Researcher: The target is the ATP-dependent Clp protease adapter protein ClpS: MSESITTLPKKSRRLKEEEEQKTKRQPPYNVILLNDDDHTFEYVIFMLQKLFGHPPERGMQMAKEVHTTGRVIVMTTALELAELKRDQIHAFGPDPLIDRCKGSMSATIEPAPI

The starting antibody Fv, with each chain numbered sequentially, is: VH: QVQLQESGPGLVKPSETLSLTCTVSGFSHRNDLVHWVRQAPGKGLEWLGVIDRREFIVYNTPFTSRLTISVDTSKNQFSLKLSSVTAADTAVYYCARLPTRGNGHWGQGTLVTVSS VL: EIVLTQSPDFQSVTPKEKVTITCRASQSVSDNLHWYQQKPDQSPKLLIKHASELASGIPSRFSGSGSGTDFTLTINSLEAEDAATYYCQQSSTSPWTFGQGTKLEIK

Predicted structure:
Amino acid sequence: MSESITTLPKKSRRLKEEEEQKTKRQPPYNVILLNDDDHTFEYVIFMLQKLFGHPPERGMQMAKEVHTTGRVIVMTTALELAELKRDQIHAFGPDPLIDRCKGSMSATIEPAPI
Amino acid sequence: QVQLQESGPGLVKPSETLSLTCTVSGFSHRNDLVHWVRQAPGKGLEWLGVIDRREFIVYNTPFTSRLTISVDTSKNQFSLKLSSVTAADTAVYYCARLPTRGNGHWGQGTLVTVSS
Amino acid sequence: EIVLTQSPDFQSVTPKEKVTITCRASQSVSDNLHWYQQKPDQSPKLLIKHASELASGIPSRFSGSGSGTDFTLTINSLEAEDAATYYCQQSSTSPWTFGQGTKLEIK
């Protein structure tokens, strides 16, 4: 089927419905940073600035929230970008201020309600 | 094999900027830390800050307004600038690899005197 | 900021004697406490890292112990070359801090 074909109404209607369903099926996603004891507040602030552009005062607020609650939403965006940002957190590397730290922080993504 | 060497002018006038360079060899990982520490004559050791090759930087709080630490990875050089100096900034300045991820290698130190 | 308080500030000691220097942290640093020796006109030299690990090339008469807030550097049989100022340093929490120093002289 080409994009310019004026086909029977049944076939054209089906393609339009599939496009609408795909759009409605992609809610925004939360990128969620998870707490651990092997990363300093300085590391979190630096990482959030580099990966998300968060200014230091906002990064400090997020670092405090993840420390006290175990998790913080650092971004809400479309699925594909949320997956990229999760992967960037996982690849960011160890905290150089902590000798025992061997790797990156952990993150998850989940659909954002409402 | 790890070596650090400080260089810079030994005399700086009050209110001007102190500028030092630390040339390093024997370590090259991007998360290897270089610390700056100073020691006023007859006094104890004072930590100024730390940097790695990613430009992850932490300053000691009293210095956040006057101190700039930087790196030129192509030259294996770490730099320190301290603005608006006074006689209180007279000290031996060191760059060092400290035990968090280093084995206690220090440069020889360079004396900087702040005087008219 | 974690304050490290050394004791004593100064000690005059006869060769061959056992010397003990203490470092107390204002809050726990776990084992992230290190000891340095500094002789006049020289850079600090690492003696002990992580509370008790002897640094490379350091004589076995030096030892360290402790965890949390209370740490000890011990010189089991003092030699004349051990006259120096000794510093503890913590790397648990930024900013990294040093103790005020303990000056050790030969009597």

Modeller: All structures and binding changes here are computational predictions, not measurements.

Researcher: Does VH R30D + VL T93G loosen the binder's hold on the target?

Modeller: No, the predicted hold becomes firmer, so this design becomes the reference, on which we build and against which we compare. Neither VH position 30 in CDR-H1 nor VL position 93 in CDR-L3 touches the target consistently, before or after. The contacts therefore don't explain the gain, and neither mutation can take the credit alone.

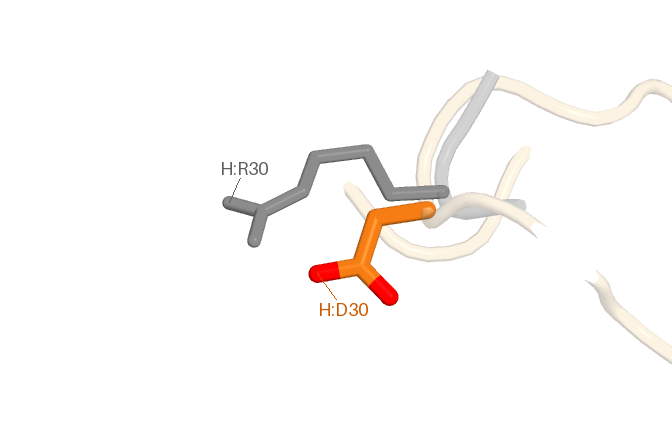
VH R30D, with the old side chain gray and the new one orange; target residues, blue in close-ups, are too distant to appear here. These views use one predicted model apiece and draw its polar contacts as dashes; a bond that most other predictions lack is treated as absent in the text.

Researcher: Characterise the binding outcome of VL W96R.

Modeller: Predicted binding improves, and the mutation joins the reference. The tryptophan in CDR-L3 rests against target L97. Arginine keeps that contact, adds a hydrogen bond to the same residue's backbone and forms a salt bridge with target D99. Its long stem and positive tip probably suit a spot where a leucine lies beside an acidic residue.

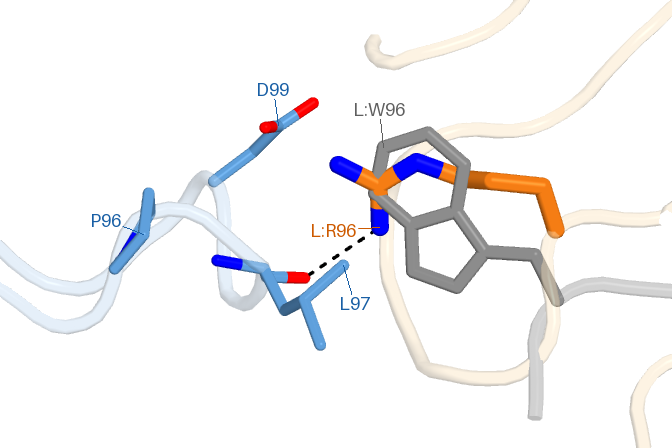
VL W96R with target P96, L97 and D99.

Researcher: Is VH V58M + VL G93F favourable or unfavourable for binding?

Modeller: Strongly unfavourable in the prediction, so the reference stays. VH V58 in CDR-H2 sits against target E42 and L97, while VL G93 only grazes target L97 and I98. The mutant cannot be placed reliably on the target, so its contacts are unknown. Both side chains grow, which could cause crowding, but either might be responsible.

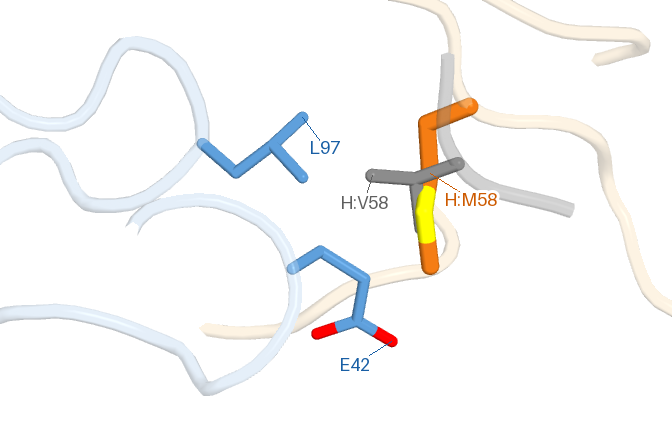
VH V58M with target E42 and L97.

Researcher: Which binds more tightly, the VH F56L + VL S92I design or the reference?

Modeller: The reference, by a wide predicted margin, and it is kept. The VH F56 ring in CDR-H2 spans target helix residues E42, Y43 and F46 and target loop residues P96 and L97. VL S92 in CDR-L3 brushes the target from L97 to R100. No dependable bound arrangement emerges for the mutant. Losing such a central ring is a plausible cause, though this pair doesn't isolate it.

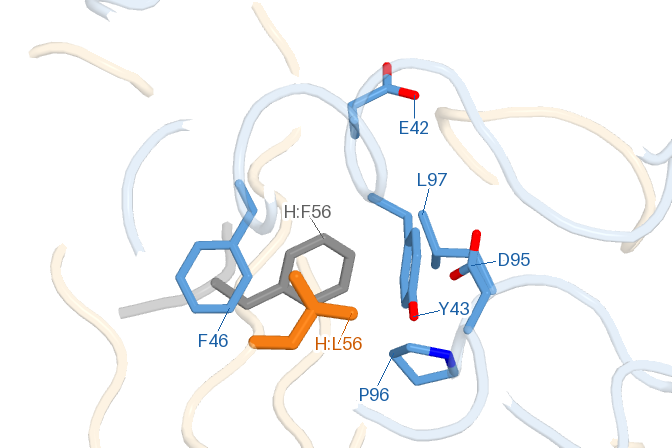
VH F56L with target E42, Y43, F46, P96 and L97.

Researcher: True or false: VH T100R + VL G93V changes binding very little.

Modeller: False; modelled binding deteriorates sharply, and both are dropped. VH T100 in CDR-H3 hydrogen-bonds to target D99, whereas arginine merely lies against it, with no salt bridge despite the opposite charges. Valine at VL 93 loses the glycine's faint contacts, and VH V50 parts from target L97. The larger side chains may disturb the fit, but their effects can't be separated.

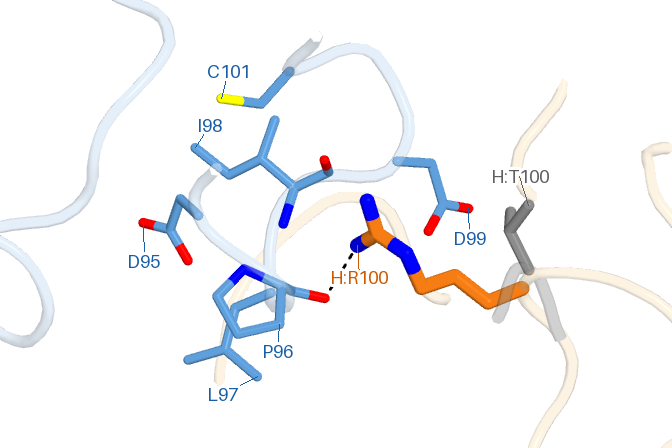
VH T100R with target D95 through D99 and C101.

Researcher: Would VH R54G be likely to compromise the hold on the target?

Modeller: Yes, the hold is expected to weaken greatly, so the arginine stays. From CDR-H2 it leans on target F46, while glycine only skims target F46 and K50. The arginine seems to serve as a packing surface for the aromatic ring, which a residue without a side chain cannot supply.

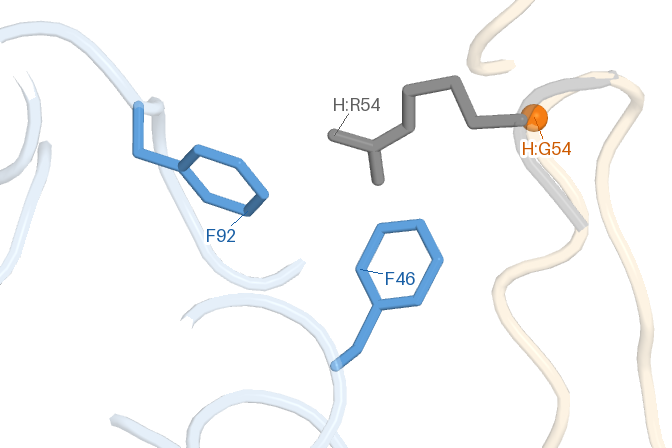
VH R54G with target F46 and F92.

Researcher: Does VH R101V reduce how well the binder holds on?

Modeller: Yes, the computed hold is reduced, and the reference is unchanged. This CDR-H3 arginine lies against target P96, but valine makes no lasting contact. The neighbouring hydrogen bond from VH T100 to target D99 also disappears. Valine is probably too short to reach, and the effect appears to spread along the binder's loop.

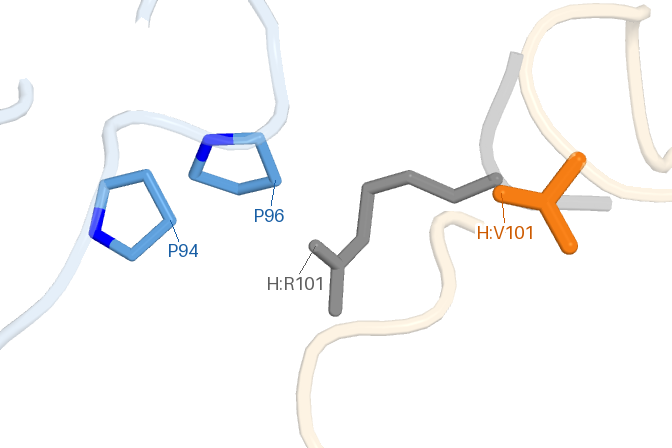
VH R101V with target P94 and P96.

Researcher: How would you characterise binding after VL G93Y?

Modeller: Impaired, according to the prediction, so glycine remains. Like glycine, tyrosine only grazes target L97 and I98, and it adds a light touch on target R100. VL R96 even gains a hydrogen bond to the backbone of target P96, so the contacts don't account for the loss. Perhaps CDR-L3 benefits from glycine's small size or flexibility, which would fit the other designs that alter this position.

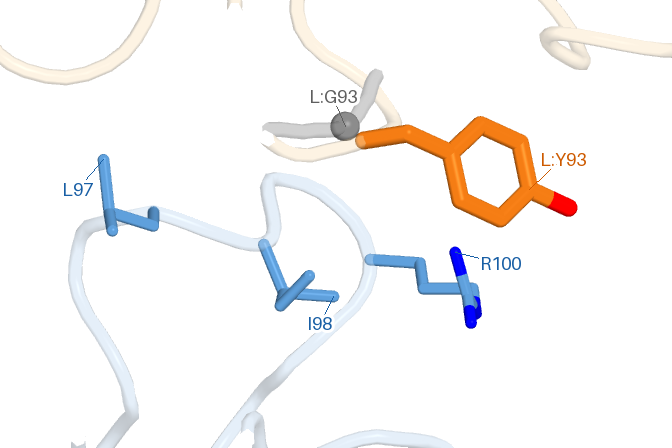
VL G93Y with target L97, I98 and R100.

Researcher: State whether VL S91K is favourable or unfavourable for binding.

Modeller: It is predicted to be very unfavourable and is not kept. This CDR-L3 serine hydrogen-bonds to target D99. Lysine makes a salt bridge there instead, but VH T100 loses its own bond to that aspartate, and VH V50 loses contact with target L97. The longer side chain may win its charge pair by displacing its neighbours.

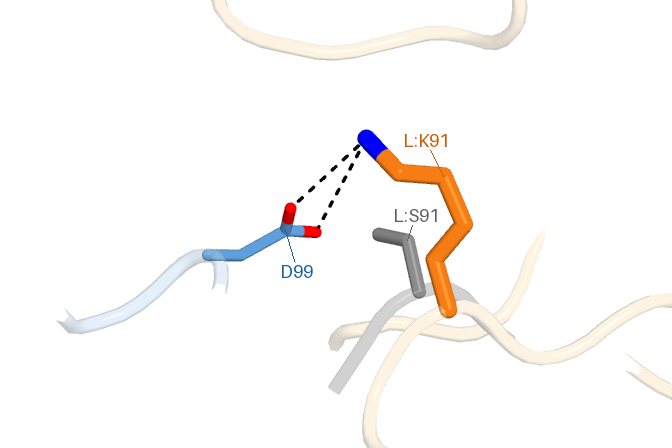
VL S91K with target D99.

Researcher: Compare VH T100G + VH N103P with the reference: which binds more tightly?

Modeller: The new design does, as modelled, and it becomes the reference. Glycine gives up the threonine's hydrogen bond and only brushes target D99. VH position 103, also in CDR-H3, has no stable contact as either residue. Between them, however, VH R101 gains hydrogen bonds to the target backbone at P96, I98 and C101. A flexible glycine and a rigid proline may together reshape the loop to present that arginine better.

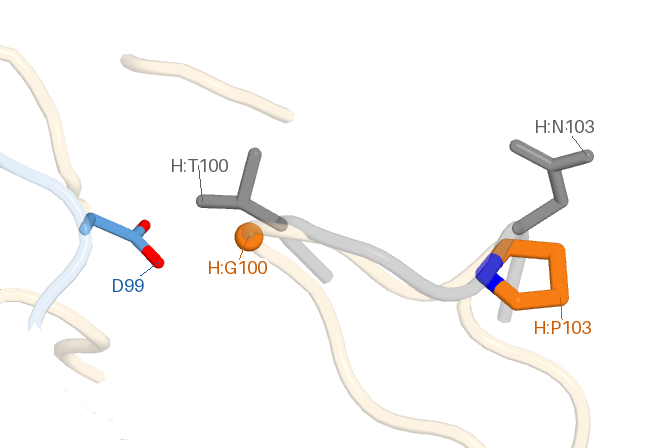
VH T100G + VH N103P with target D99.

Researcher: True or false: VH G100D makes little difference to binding.

Modeller: False; predicted binding deteriorates, so glycine is retained. Aspartate lightly touches target P96 as well as D99. VL D31 gains a salt bridge to target R100, and VL H50 gains hydrogen bonds to target D99 and R100. But VH L33 and V50 lose target L97, and VH R101 loses its bond to the target P96 backbone. Repulsion between the mutant aspartate and target D99 may shift the interface, costing more than the new bonds repay.

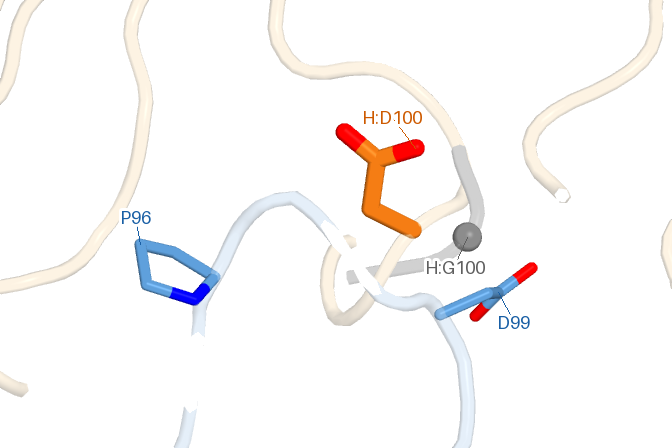
VH G100D with target P96 and D99.

Researcher: Is VL S92W + VL P95Q likely to compromise the hold?

Modeller: Unlikely; the hold is expected to tighten, and both enter the reference. Where serine only skimmed the target loop, tryptophan settles against target R100, plausibly because a broad ring pairs well with arginine. VL position 95, also in CDR-L3, makes no persistent contact either way, though it could affect loop shape, so the credit belongs to the pair.

Elsewhere, VH N31 meets target P96, VL S94 meets target T40, and VL H50 hydrogen-bonds to target D99. In exchange, VH V50 and V58 leave target L97, and VH R101 gives up its bond to the target P96 backbone.

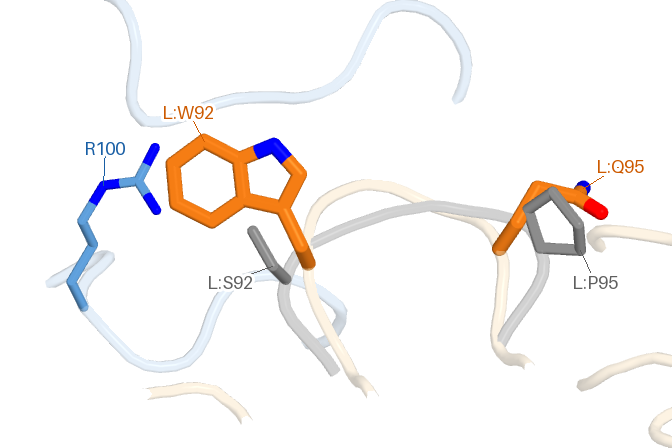
VL S92W + VL P95Q with target R100, the old binder overlaid on the new pose.

Researcher: Does VH D52A + VH G100T weaken the binder's grip?

Modeller: Yes, the modelled grip weakens, and neither is carried forward. Alanine in CDR-H2 loses the aspartate's slight contact with target P96. Threonine sits more closely against target D99 than glycine does, though without its earlier hydrogen bond, and VH V50 and V58 regain target L97. These contacts don't readily explain the decline. A preference for glycine at VH 100 would fit, but VH D52A could equally be responsible.

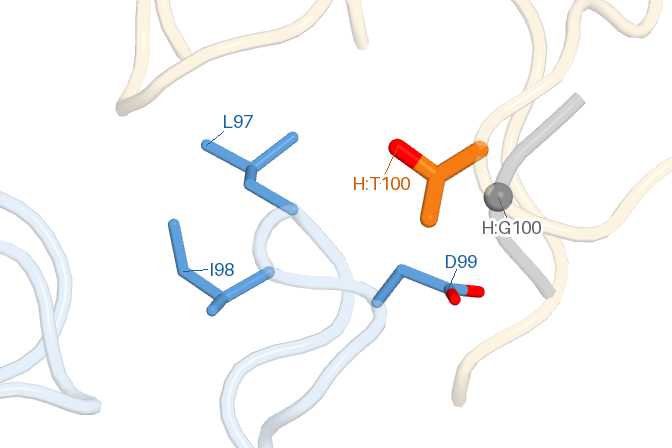
VH G100T with target L97, I98 and D99.

Researcher: Describe the binding outcome of VH F56W + VH R101I.

Modeller: Computed binding is severely impaired, so the reference stands. Tryptophan keeps the phenylalanine's packing partners and adds a hydrogen bond to the backbone of target E42. Isoleucine still touches target P96, but lacks the arginine's contact with target P94 and its bond to the target C101 backbone. That suggests the missing arginine is costly, as with VH R101V, although the bigger ring may also fit poorly.

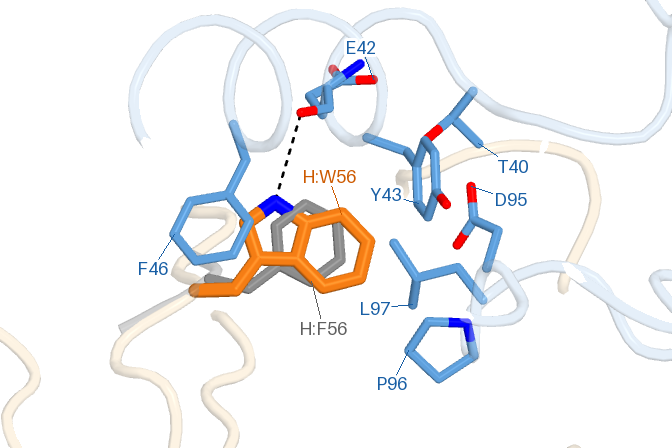
VH F56W with target E42, Y43, F46, P96 and L97.

Researcher: Is VH F56I favourable or unfavourable?

Modeller: Highly unfavourable for predicted binding, so phenylalanine stays. Isoleucine keeps target F46 and P96 but loses E42, Y43 and L97. This mutation stands alone, so it suggests that hydrophobicity is not enough here: a short, branched side chain cannot cover helix and loop as the flat ring does.

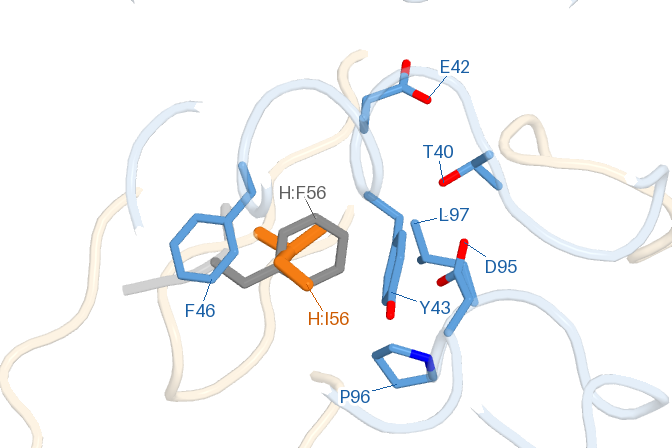
VH F56I with target E42, Y43, F46, P96 and L97.

Researcher: Which design is best overall?

Modeller: The one carrying VH R30D + T100G + N103P and VL S92W + T93G + P95Q + W96R. It is predicted to bind far better than the start, with a confidently modelled interface. Its sequence is: VH: QVQLQESGPGLVKPSETLSLTCTVSGFSHDNDLVHWVRQAPGKGLEWLGVIDRREFIVYNTPFTSRLTISVDTSKNQFSLKLSSVTAADTAVYYCARLPGRGPGHWGQGTLVTVSS VL: EIVLTQSPDFQSVTPKEKVTITCRASQSVSDNLHWYQQKPDQSPKLLIKHASELASGIPSRFSGSGSGTDFTLTINSLEAEDAATYYCQQSWGSQRTFGQGTKLEIK

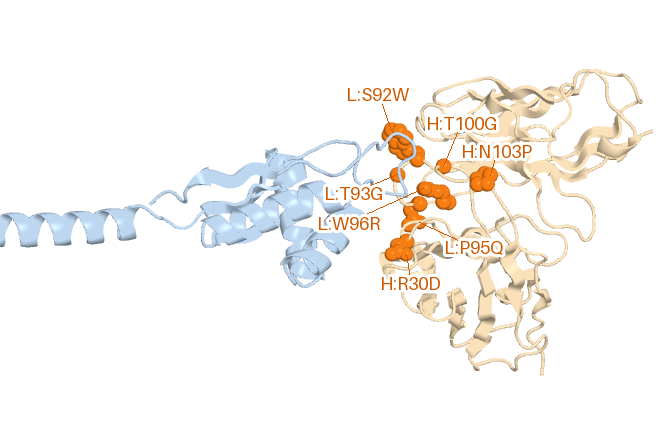
The whole final complex, with the target pale blue, the binder pale orange and side chains that differ from the start as orange spheres.

Researcher: What does this target want from a binder?

Modeller: The predictions favour phenylalanine at VH 56, bridging the target helix at E42, Y43 and F46 and the target loop at P96 and L97. Around it, they keep a long arginine at VH 54 against target F46, and hydrophobic VH L33 and V58 against the loop and helix respectively. They also favour arginines at VH 101 and VL 96, which hydrogen-bond to the target loop's backbone. VL H50 and S94 provide polar partners for target D99 and E42, while VL W92, supported only together with VL Q95, covers target R100.

Glycine is the preferred residue among those tried at VL 93 and VH 100, the latter alongside VH P103. The predictions argue against trimming VH R54, F56 or R101, and against bulk at VL 93, aspartate at VH 100 or lysine at VL 91. An added salt bridge seems to help only when the surrounding contacts survive.